# A minibinder against Schistosoma TEN1

The binder covers a surface of Schistosoma CST complex subunit TEN1 where a helix bearing hydrophobic and basic side chains lies beside a long loop. The loop presents a phenylalanine, two glycines and then an acidic stretch.

Target sequence: MPRNAEVHICHGKYLVAGICKNRKFRLVGLQEQLSKEGHTPYLHDTSDLYEVTEIKVNEEVVHQCKVTDFQFGGDGELDPLCKIIVDKVNTAY

Starting binder: SSKRELERMMDFTLNLSAIVLMRASRLRRRFKRRGRKKDAERIARITLFIIRKNRRMDEILESGKEDMKELRKLVREILNALMKLIEIIRAN

The two are predicted to dock like this:
């Protein structure tokens, strides 16, 4: 099982709903859960993605979703998607 | 306009949720470590209620159907639940 993986969280351009401008808060829980497992998350804002979030380990995408698929709030412990992604990261090497 | 006021309230509610839910998560973990299972479960229940309501608010906004009455109801429900978490945090 990999520890100390460098996990690159790449998020793309968003359609601006008129209200929610803090979409990065949806990624805080994932970052917390990856850190808890001993990994190092990096957050990247890329112009090549439209409404897509990619989680990469060793330059390979291990998961792809929308930023809105994450539950908003907290440390991610209660978010099933965070658990799925952590499991994928742990098996990606 | 009342739509603009609602938009400001929703933005405030989401920002407050981000702050309060992180603090509540830390307190929940402390309760678990100290064997205070019922107190941790209380925080988890309120947290999941807030998460579900934020999800519903997102669904309405993404649908393009601007149901202002439902959005106002969701904001009130979320704020009430956040106040409960704040009270627990302040008491501990």
């Amino acid at each position: 099982m990999p520890r100390n993986a460098e996990v690159h969280i790449c998020h793309g351009k968003y359609l601006v709903a008129g209200i929610c401008k803090n979409r990065k808060f949806r990624l805080v829980g994932l970052q917390e859960q990856l850190s808890k497992e001993g990994h190092t998350p990096y957050l990247h804002d890329t112009s090549d993605l439209y409404e897509v979030t990619e989680i990469k380990v060793n330059e390979e995408v291990v998961h792809q979703c929308k930023v809105t698929d994450f539950q908003f709030g907290g440390d991610g412990e209660l978010d099933p998607l965070c658990k799925i992604i952590v499991d994928k990261v742990n098996t990606a090497y | 306009s009342s739509k603009r006021e609602l938009e400001r309230m929703m933005d405030f509610t989401l920002n407050l949720s981000a702050i309060v839910l992180m603090r509540a998560s830390r307190l929940r973990r402390r309760f678990k470590r100290r064997g205070r299972k019922k107190d941790a479960e209380r925080i988890a229940r309120i947290t999941l209620f807030i998460i579900r309501k934020n999800r519903r608010m997102d669904e309405i906004l993404e649908s393009g159907k601007e149901d202002m009455k439902e959005l106002r109801k969701l904001v009130r429900e979320i704020l009430n639940a956040l106040m409960k978490l704040i009270e627990i945090i302040r008491a501990n």

All structures and binding outcomes here are computational estimates, and none has been measured. Each trial swaps binder residues in the working design, the best so far; the contact partners named belong to the target.

## Around target Phe72

Trial 1 puts serine in place of Leu14, which rests against Cys20 and Phe72 from the binder's first helix. Given this swap, the binder is predicted to bind about the same, so leucine stays. Ser14 meets Phe25 and Phe72, suggesting that a large side chain is dispensable here.

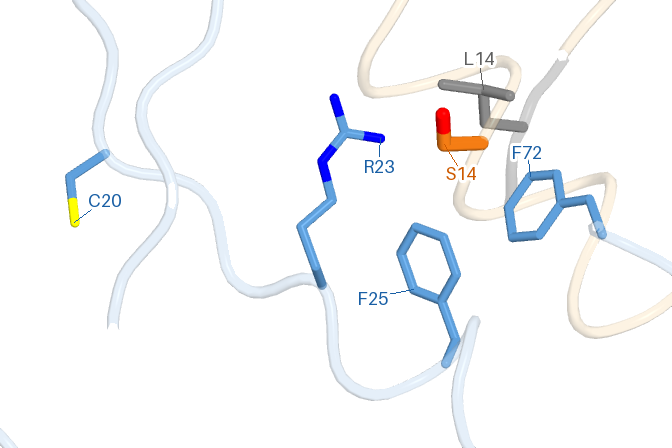
Serine (orange) in place of Leu14 (gray), with target Cys20, Phe25 and Phe72 in blue. Only one of the repeated predictions is pictured each time, with dashes for its possible hydrogen bonds; the discussion ignores those that don't recur across predictions.

Trial 2 puts glutamate in place of Arg55, a second-helix residue that hydrogen-bonds to the backbone of Thr68 and Phe70, near the like charge of Arg26. The predicted verdict is unfavorable. No reliable bound structure emerges, but an acid may be poorly suited to backbone carbonyls and nearby target Asp69.

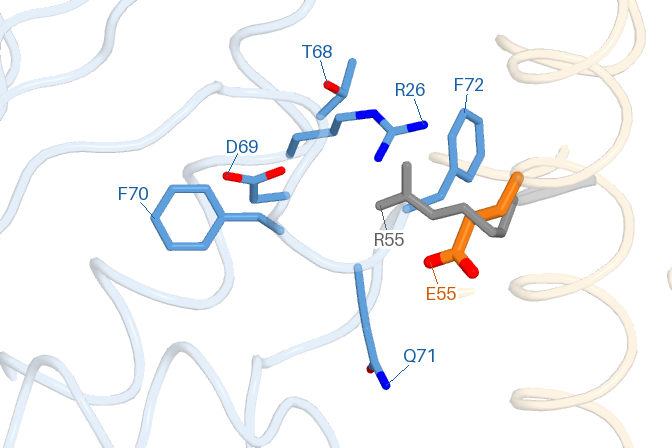
Glutamate in place of Arg55, with target Arg26, Thr68, Asp69 and Phe70.

Trial 3 puts asparagine in place of Ile51, which lies against Gln71. Predicted engagement strengthens, and the swap joins the working design. Asn51 keeps that contact and hydrogen-bonds to Gln71 and the Phe72 backbone. Its amide probably satisfies polar groups that isoleucine can only cover.

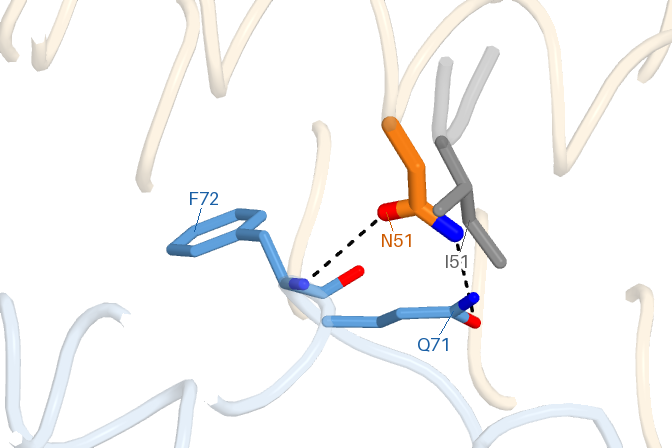
Asparagine in place of Ile51, with target Gln71 and Phe72.

Trial 4 puts phenylalanine in place of Leu21, which sits over Gly73. With this swap, the binder is predicted to bind worse. Phe21 reaches Phe72 as well, so lost contact is not the explanation; the rigid ring may fit awkwardly against the loop.

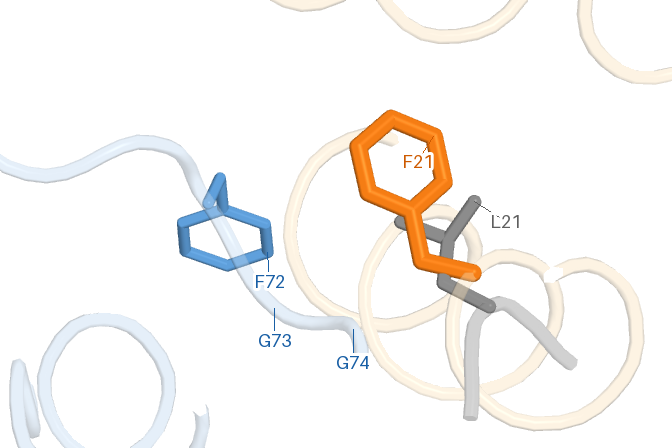
Phenylalanine in place of Leu21, with target Phe72, Gly73 and Gly74.

## The target helix at Ile19 and Arg26

Trial 5 puts phenylalanine in place of Met10 and glutamine in place of Leu61, both of which touch Ile19. The computed verdict is neutral, and neither is kept. Phe10 still meets Ile19 while Gln61 only grazes it, so this patch may be tolerant, or the effects may cancel.

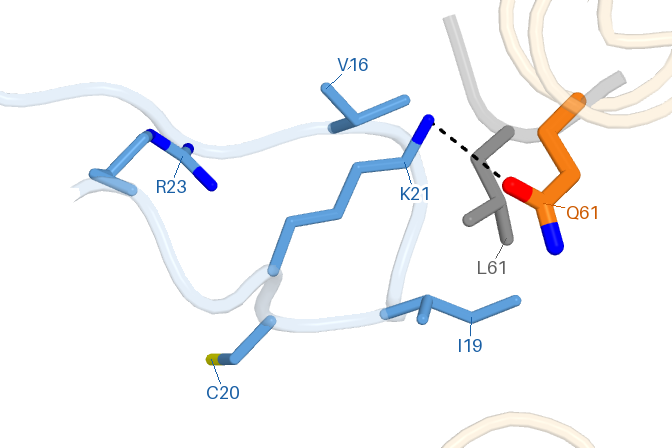
Glutamine in place of Leu61, with target Val16 and Ile19.

Trial 6 puts glutamate in place of Asp58, the salt-bridge partner of Arg26. Modelled engagement is about the same, and aspartate stays. Glu58 forms the same bridge, which apparently accepts either length of acid.

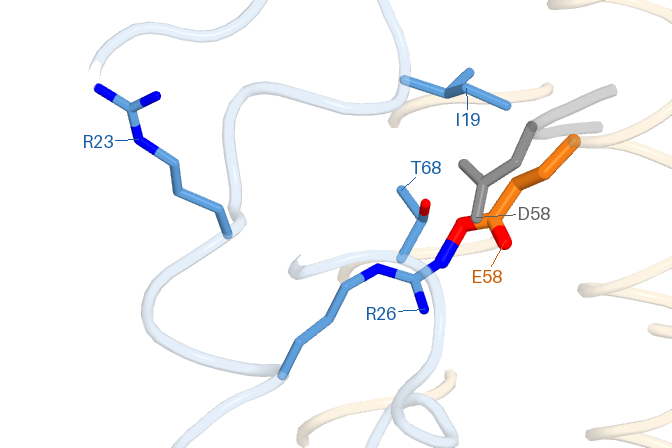
Glutamate in place of Asp58, with target Ile19 and Arg26.

## The target loop from Gln71 to Leu78

Trial 7 puts methionine in place of Leu48, which now only brushes Gln71. Given methionine, the binder is expected to bind no differently, so leucine remains. Met48 settles against Gln71 and Leu78, but these contacts seem to add little.

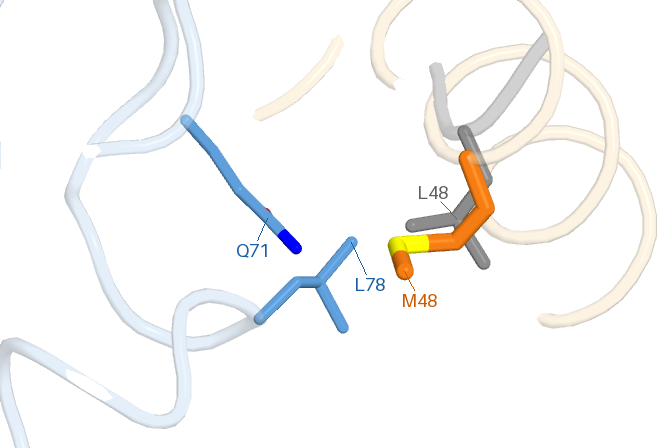
Methionine in place of Leu48, with target Gln71 and Leu78.

Trial 8 puts asparagine in place of Ser25, which lies against Asp75. The predicted verdict is unfavorable. Asn25 also touches Gly74, while binder Ala44 loses contact with Leu78. The larger side chain may nudge the loop away.

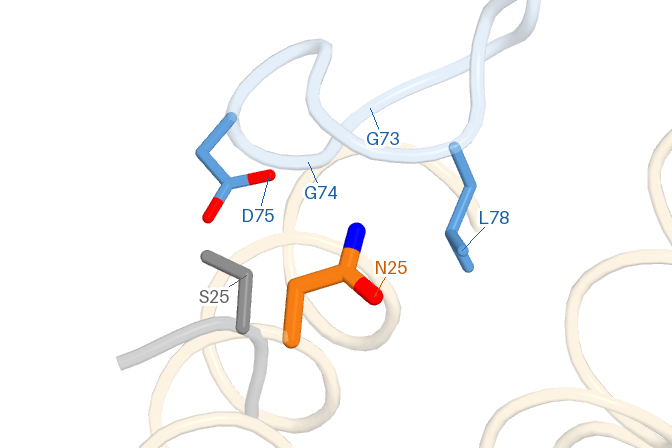
Asparagine in place of Ser25, with target Gly74, Asp75 and Leu78.

Trial 9 puts asparagine in place of Ser17, which touches Phe72, and leucine in place of Asn51, which hydrogen-bonds to Gln71 and Phe72. Predicted engagement wanes. Asn17 still meets Phe72, and Leu51 rests on Gln71 without either hydrogen bond. That loss is a plausible cause, though the swaps are not separated.

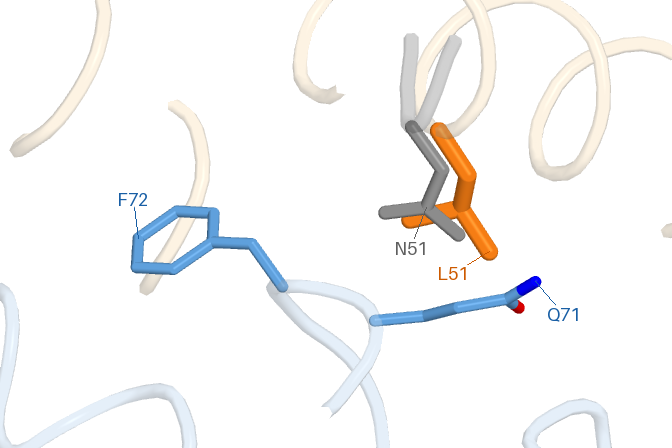
Leucine in place of Asn51, with target Gln71 and Phe72.

Trial 10 puts threonine in place of Ser25, beside Asp75. With threonine, the binder is expected to bind worse. Thr25 contacts both Gly74 and Asp75. Since the hydroxyl survives, the added methyl group may be more than this spot comfortably holds.

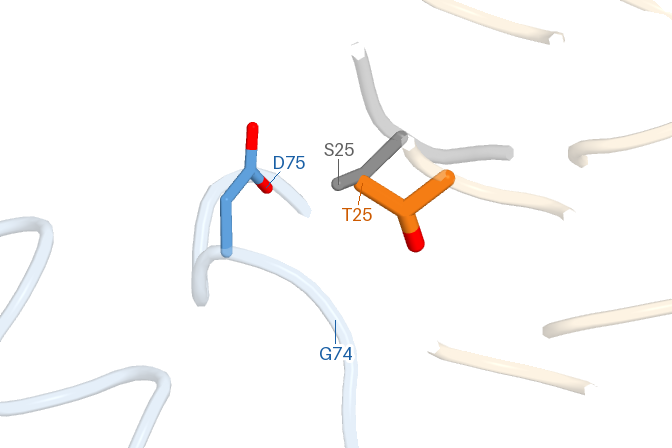
Threonine in place of Ser25, with target Gly74 and Asp75.

## The helix edge and the loop's glycines

Trial 11 puts methionine in place of Asp11, which skims Ile19 and Cys20. The computed verdict is neutral, and aspartate stays. Met11 makes fuller contact with Ile19, again suggesting that this edge is fairly indifferent to packing.

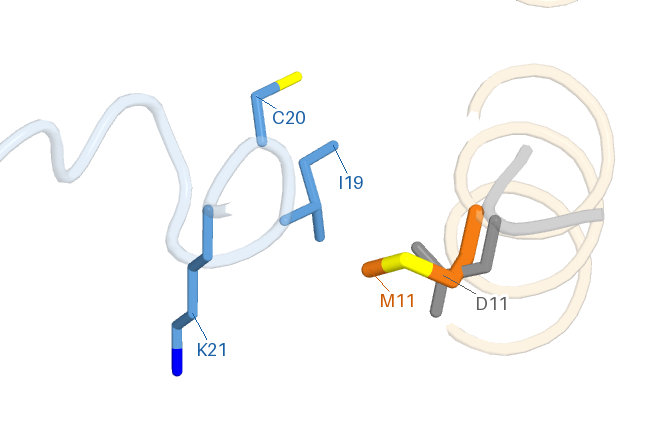
Methionine in place of Asp11, with target Ile19, Cys20 and Lys21.

Trial 12 combines threonine in place of Ser25, against Asp75, with isoleucine in place of Leu48, at the fringe of Gln71. Modelled engagement weakens. Thr25 keeps Asp75, Ile48 has no consistent partner, and binder Asn51 loses its hydrogen bond to Gln71. Threonine is unfavorable alone, so it may account for the decline.

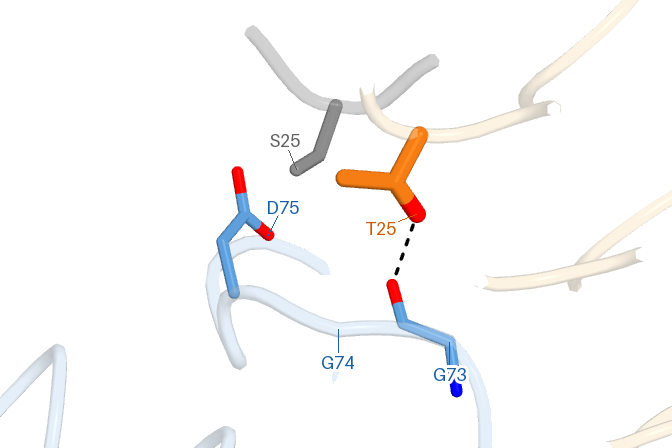
Threonine in place of Ser25, with target Gly73, Gly74 and Asp75.

Trial 13 puts arginine in place of Asn51, the partner of Gln71 and Phe72, and methionine in place of Leu61, which touches Ile19. Given both, the binder is predicted to bind far worse. The complex cannot be modelled with confidence, so no contacts explain this, though arginine may be too long for the site asparagine fills.

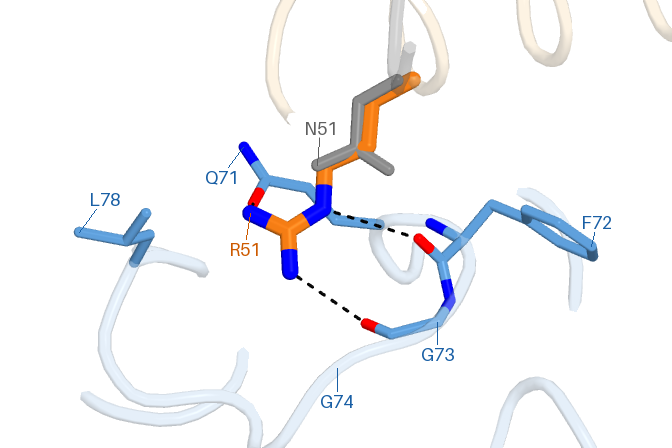
Arginine in place of Asn51, with target Gln71, Phe72 and Gly73.

## Between target Phe25, Phe72 and Thr68

Trial 14 puts glycine in place of Ala18, which presses on Phe25. The predicted verdict is favorable, and Gly18 joins Asn51 in the working design. Glycine only grazes Phe25 and Phe72, so the contacts offer no clear reason. It usually destabilizes a helix, but removing the methyl group may give these rings room.

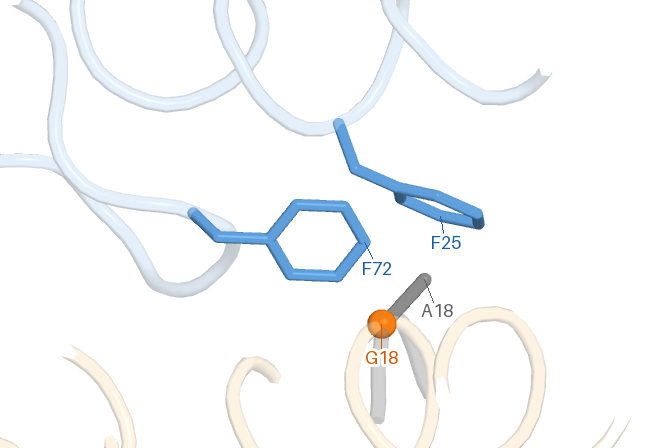
Glycine in place of Ala18, with target Phe25 and Phe72.

Trial 15 puts serine in place of Leu14 and lysine in place of Asn54, both of which contact Phe72. Predicted engagement intensifies, and both are carried forward. Ser14 lightly touches Asn22, Phe25 and Phe72, Lys54 lies against Phe72, and binder Asp58 gains contact with Ile19. Lysine's long, positively tipped chain may suit the ring. Serine alone is neutral in the starting design, but Gly18 is now present, so the credit cannot be assigned.

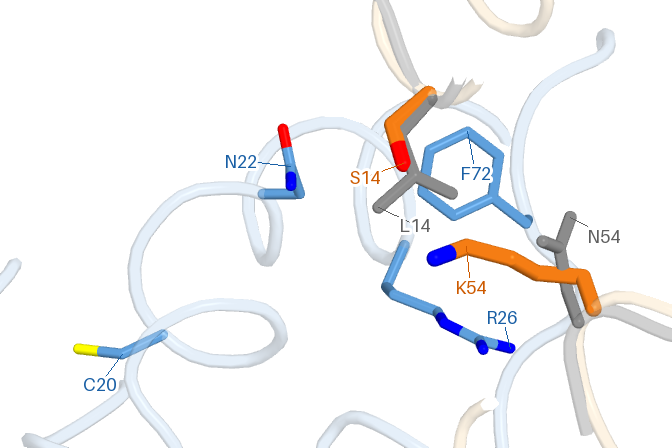
Serine in place of Leu14 and lysine in place of Asn54, with target Asn22, Arg26 and Phe72.

Trial 16 puts asparagine in place of Lys54, against Phe72, and lysine in place of Arg55, which bonds to the Thr68 and Phe70 backbone. With this pair, the binder is expected to bind far worse. Asn54 still touches Phe72, while Lys55 keeps the Thr68 bond, loses the Phe70 bond and forms a salt bridge with Asp69. Binder Asp58 leaves Ile19. Either swap could be responsible.

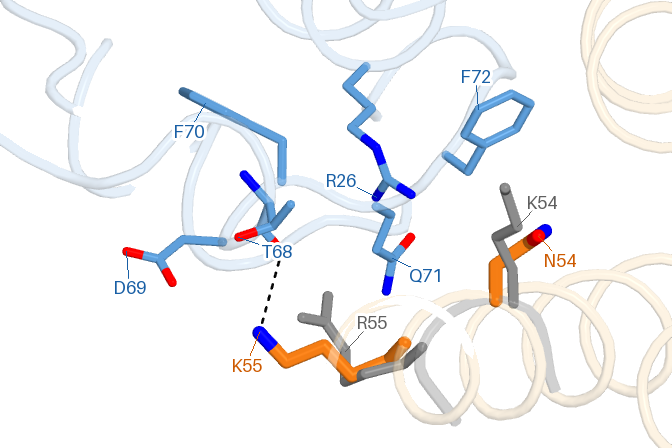
Asparagine in place of Lys54 and lysine in place of Arg55, with target Thr68, Asp69, Phe70 and Phe72.

Trial 17 puts leucine in place of Arg55, with its same backbone partners. The computed verdict is neutral, and arginine stays. Leu55 makes only glancing contact with Arg26 and Thr68. The hydrogen bonds may be dispensable, or their loss offset by less repulsion from Arg26. This hints, without proof, that losing Lys54 matters in the previous trial.

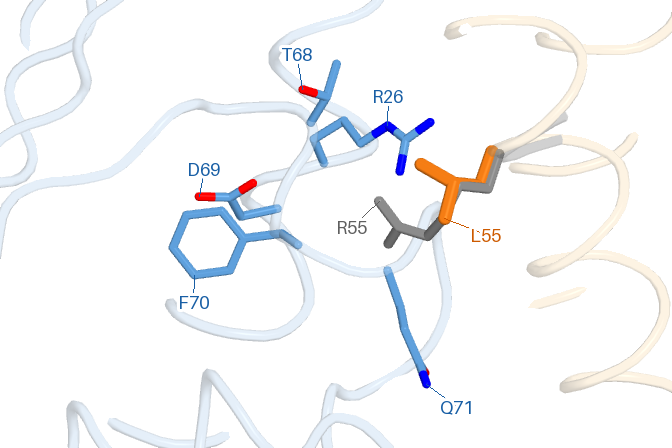
Leucine in place of Arg55, with target Arg26, Thr68 and Phe70.

Trial 18 puts valine in place of Ser14, which brushes Asn22, Phe25 and Phe72, and tryptophan in place of Leu61, which now just reaches Val16. Predicted engagement wanes. Val14 presses on both target rings, Trp61 remains marginal, and binder Lys54 comes near the like charge of Arg26. Crowding at the rings is one possible cause, though tryptophan may contribute.

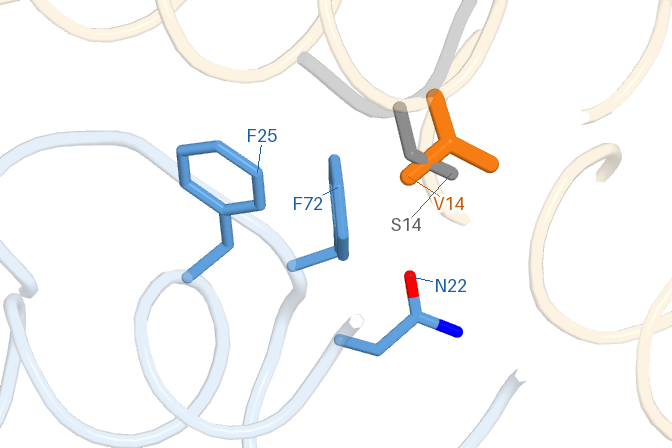
Valine in place of Ser14, with target Asn22, Phe25 and Phe72.

## The whole interface

The best design comes from trial 15 and is predicted to bind far better than the start, with a confidently modelled interface. It carries serine in place of Leu14, glycine in place of Ala18, asparagine in place of Ile51 and lysine in place of Asn54.

Final binder: SSKRELERMMDFTSNLSGIVLMRASRLRRRFKRRGRKKDAERIARITLFINRKKRRMDEILESGKEDMKELRKLVREILNALMKLIEIIRAN

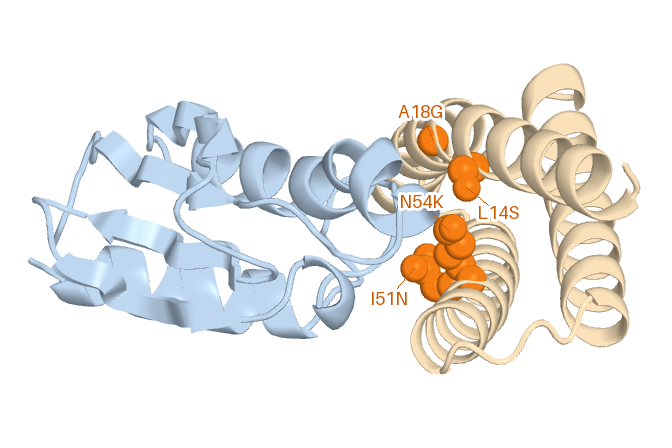
The final complex, with the target pale blue, the binder pale orange and side chains that differ from the start as orange spheres.

The predictions favor a binder that fits closely around target Phe72. Binder Ser17, Leu21 and Lys54 contact that residue, and Asn51 hydrogen-bonds to its backbone. The preferred combination has a short amide at binder position 51, glycine at 18, and serine at 14 together with lysine at 54.

Around this center, binder Met22 covers target Val28, Glu32, Gly74 and Asp75, while binder Ala44 and Thr47 meet target Leu78. Complementary charges complete the modelled interface, though most go untested: binder Arg28 and Lys32 pair with target Glu77, binder Arg29 with target Asp75, binder Asp11 with target Lys21, and an acid at binder position 58 with target Arg26.

On the binder, the predictions disfavor enlarging Ser25, phenylalanine at 21, glutamate at 55, and both paired swaps that remove Asn51. Extra hydrophobic contact from position 11 or 48 brings no expected gain. This target appears to reward room for its rings and a polar partner for its loop backbone more than added bulk.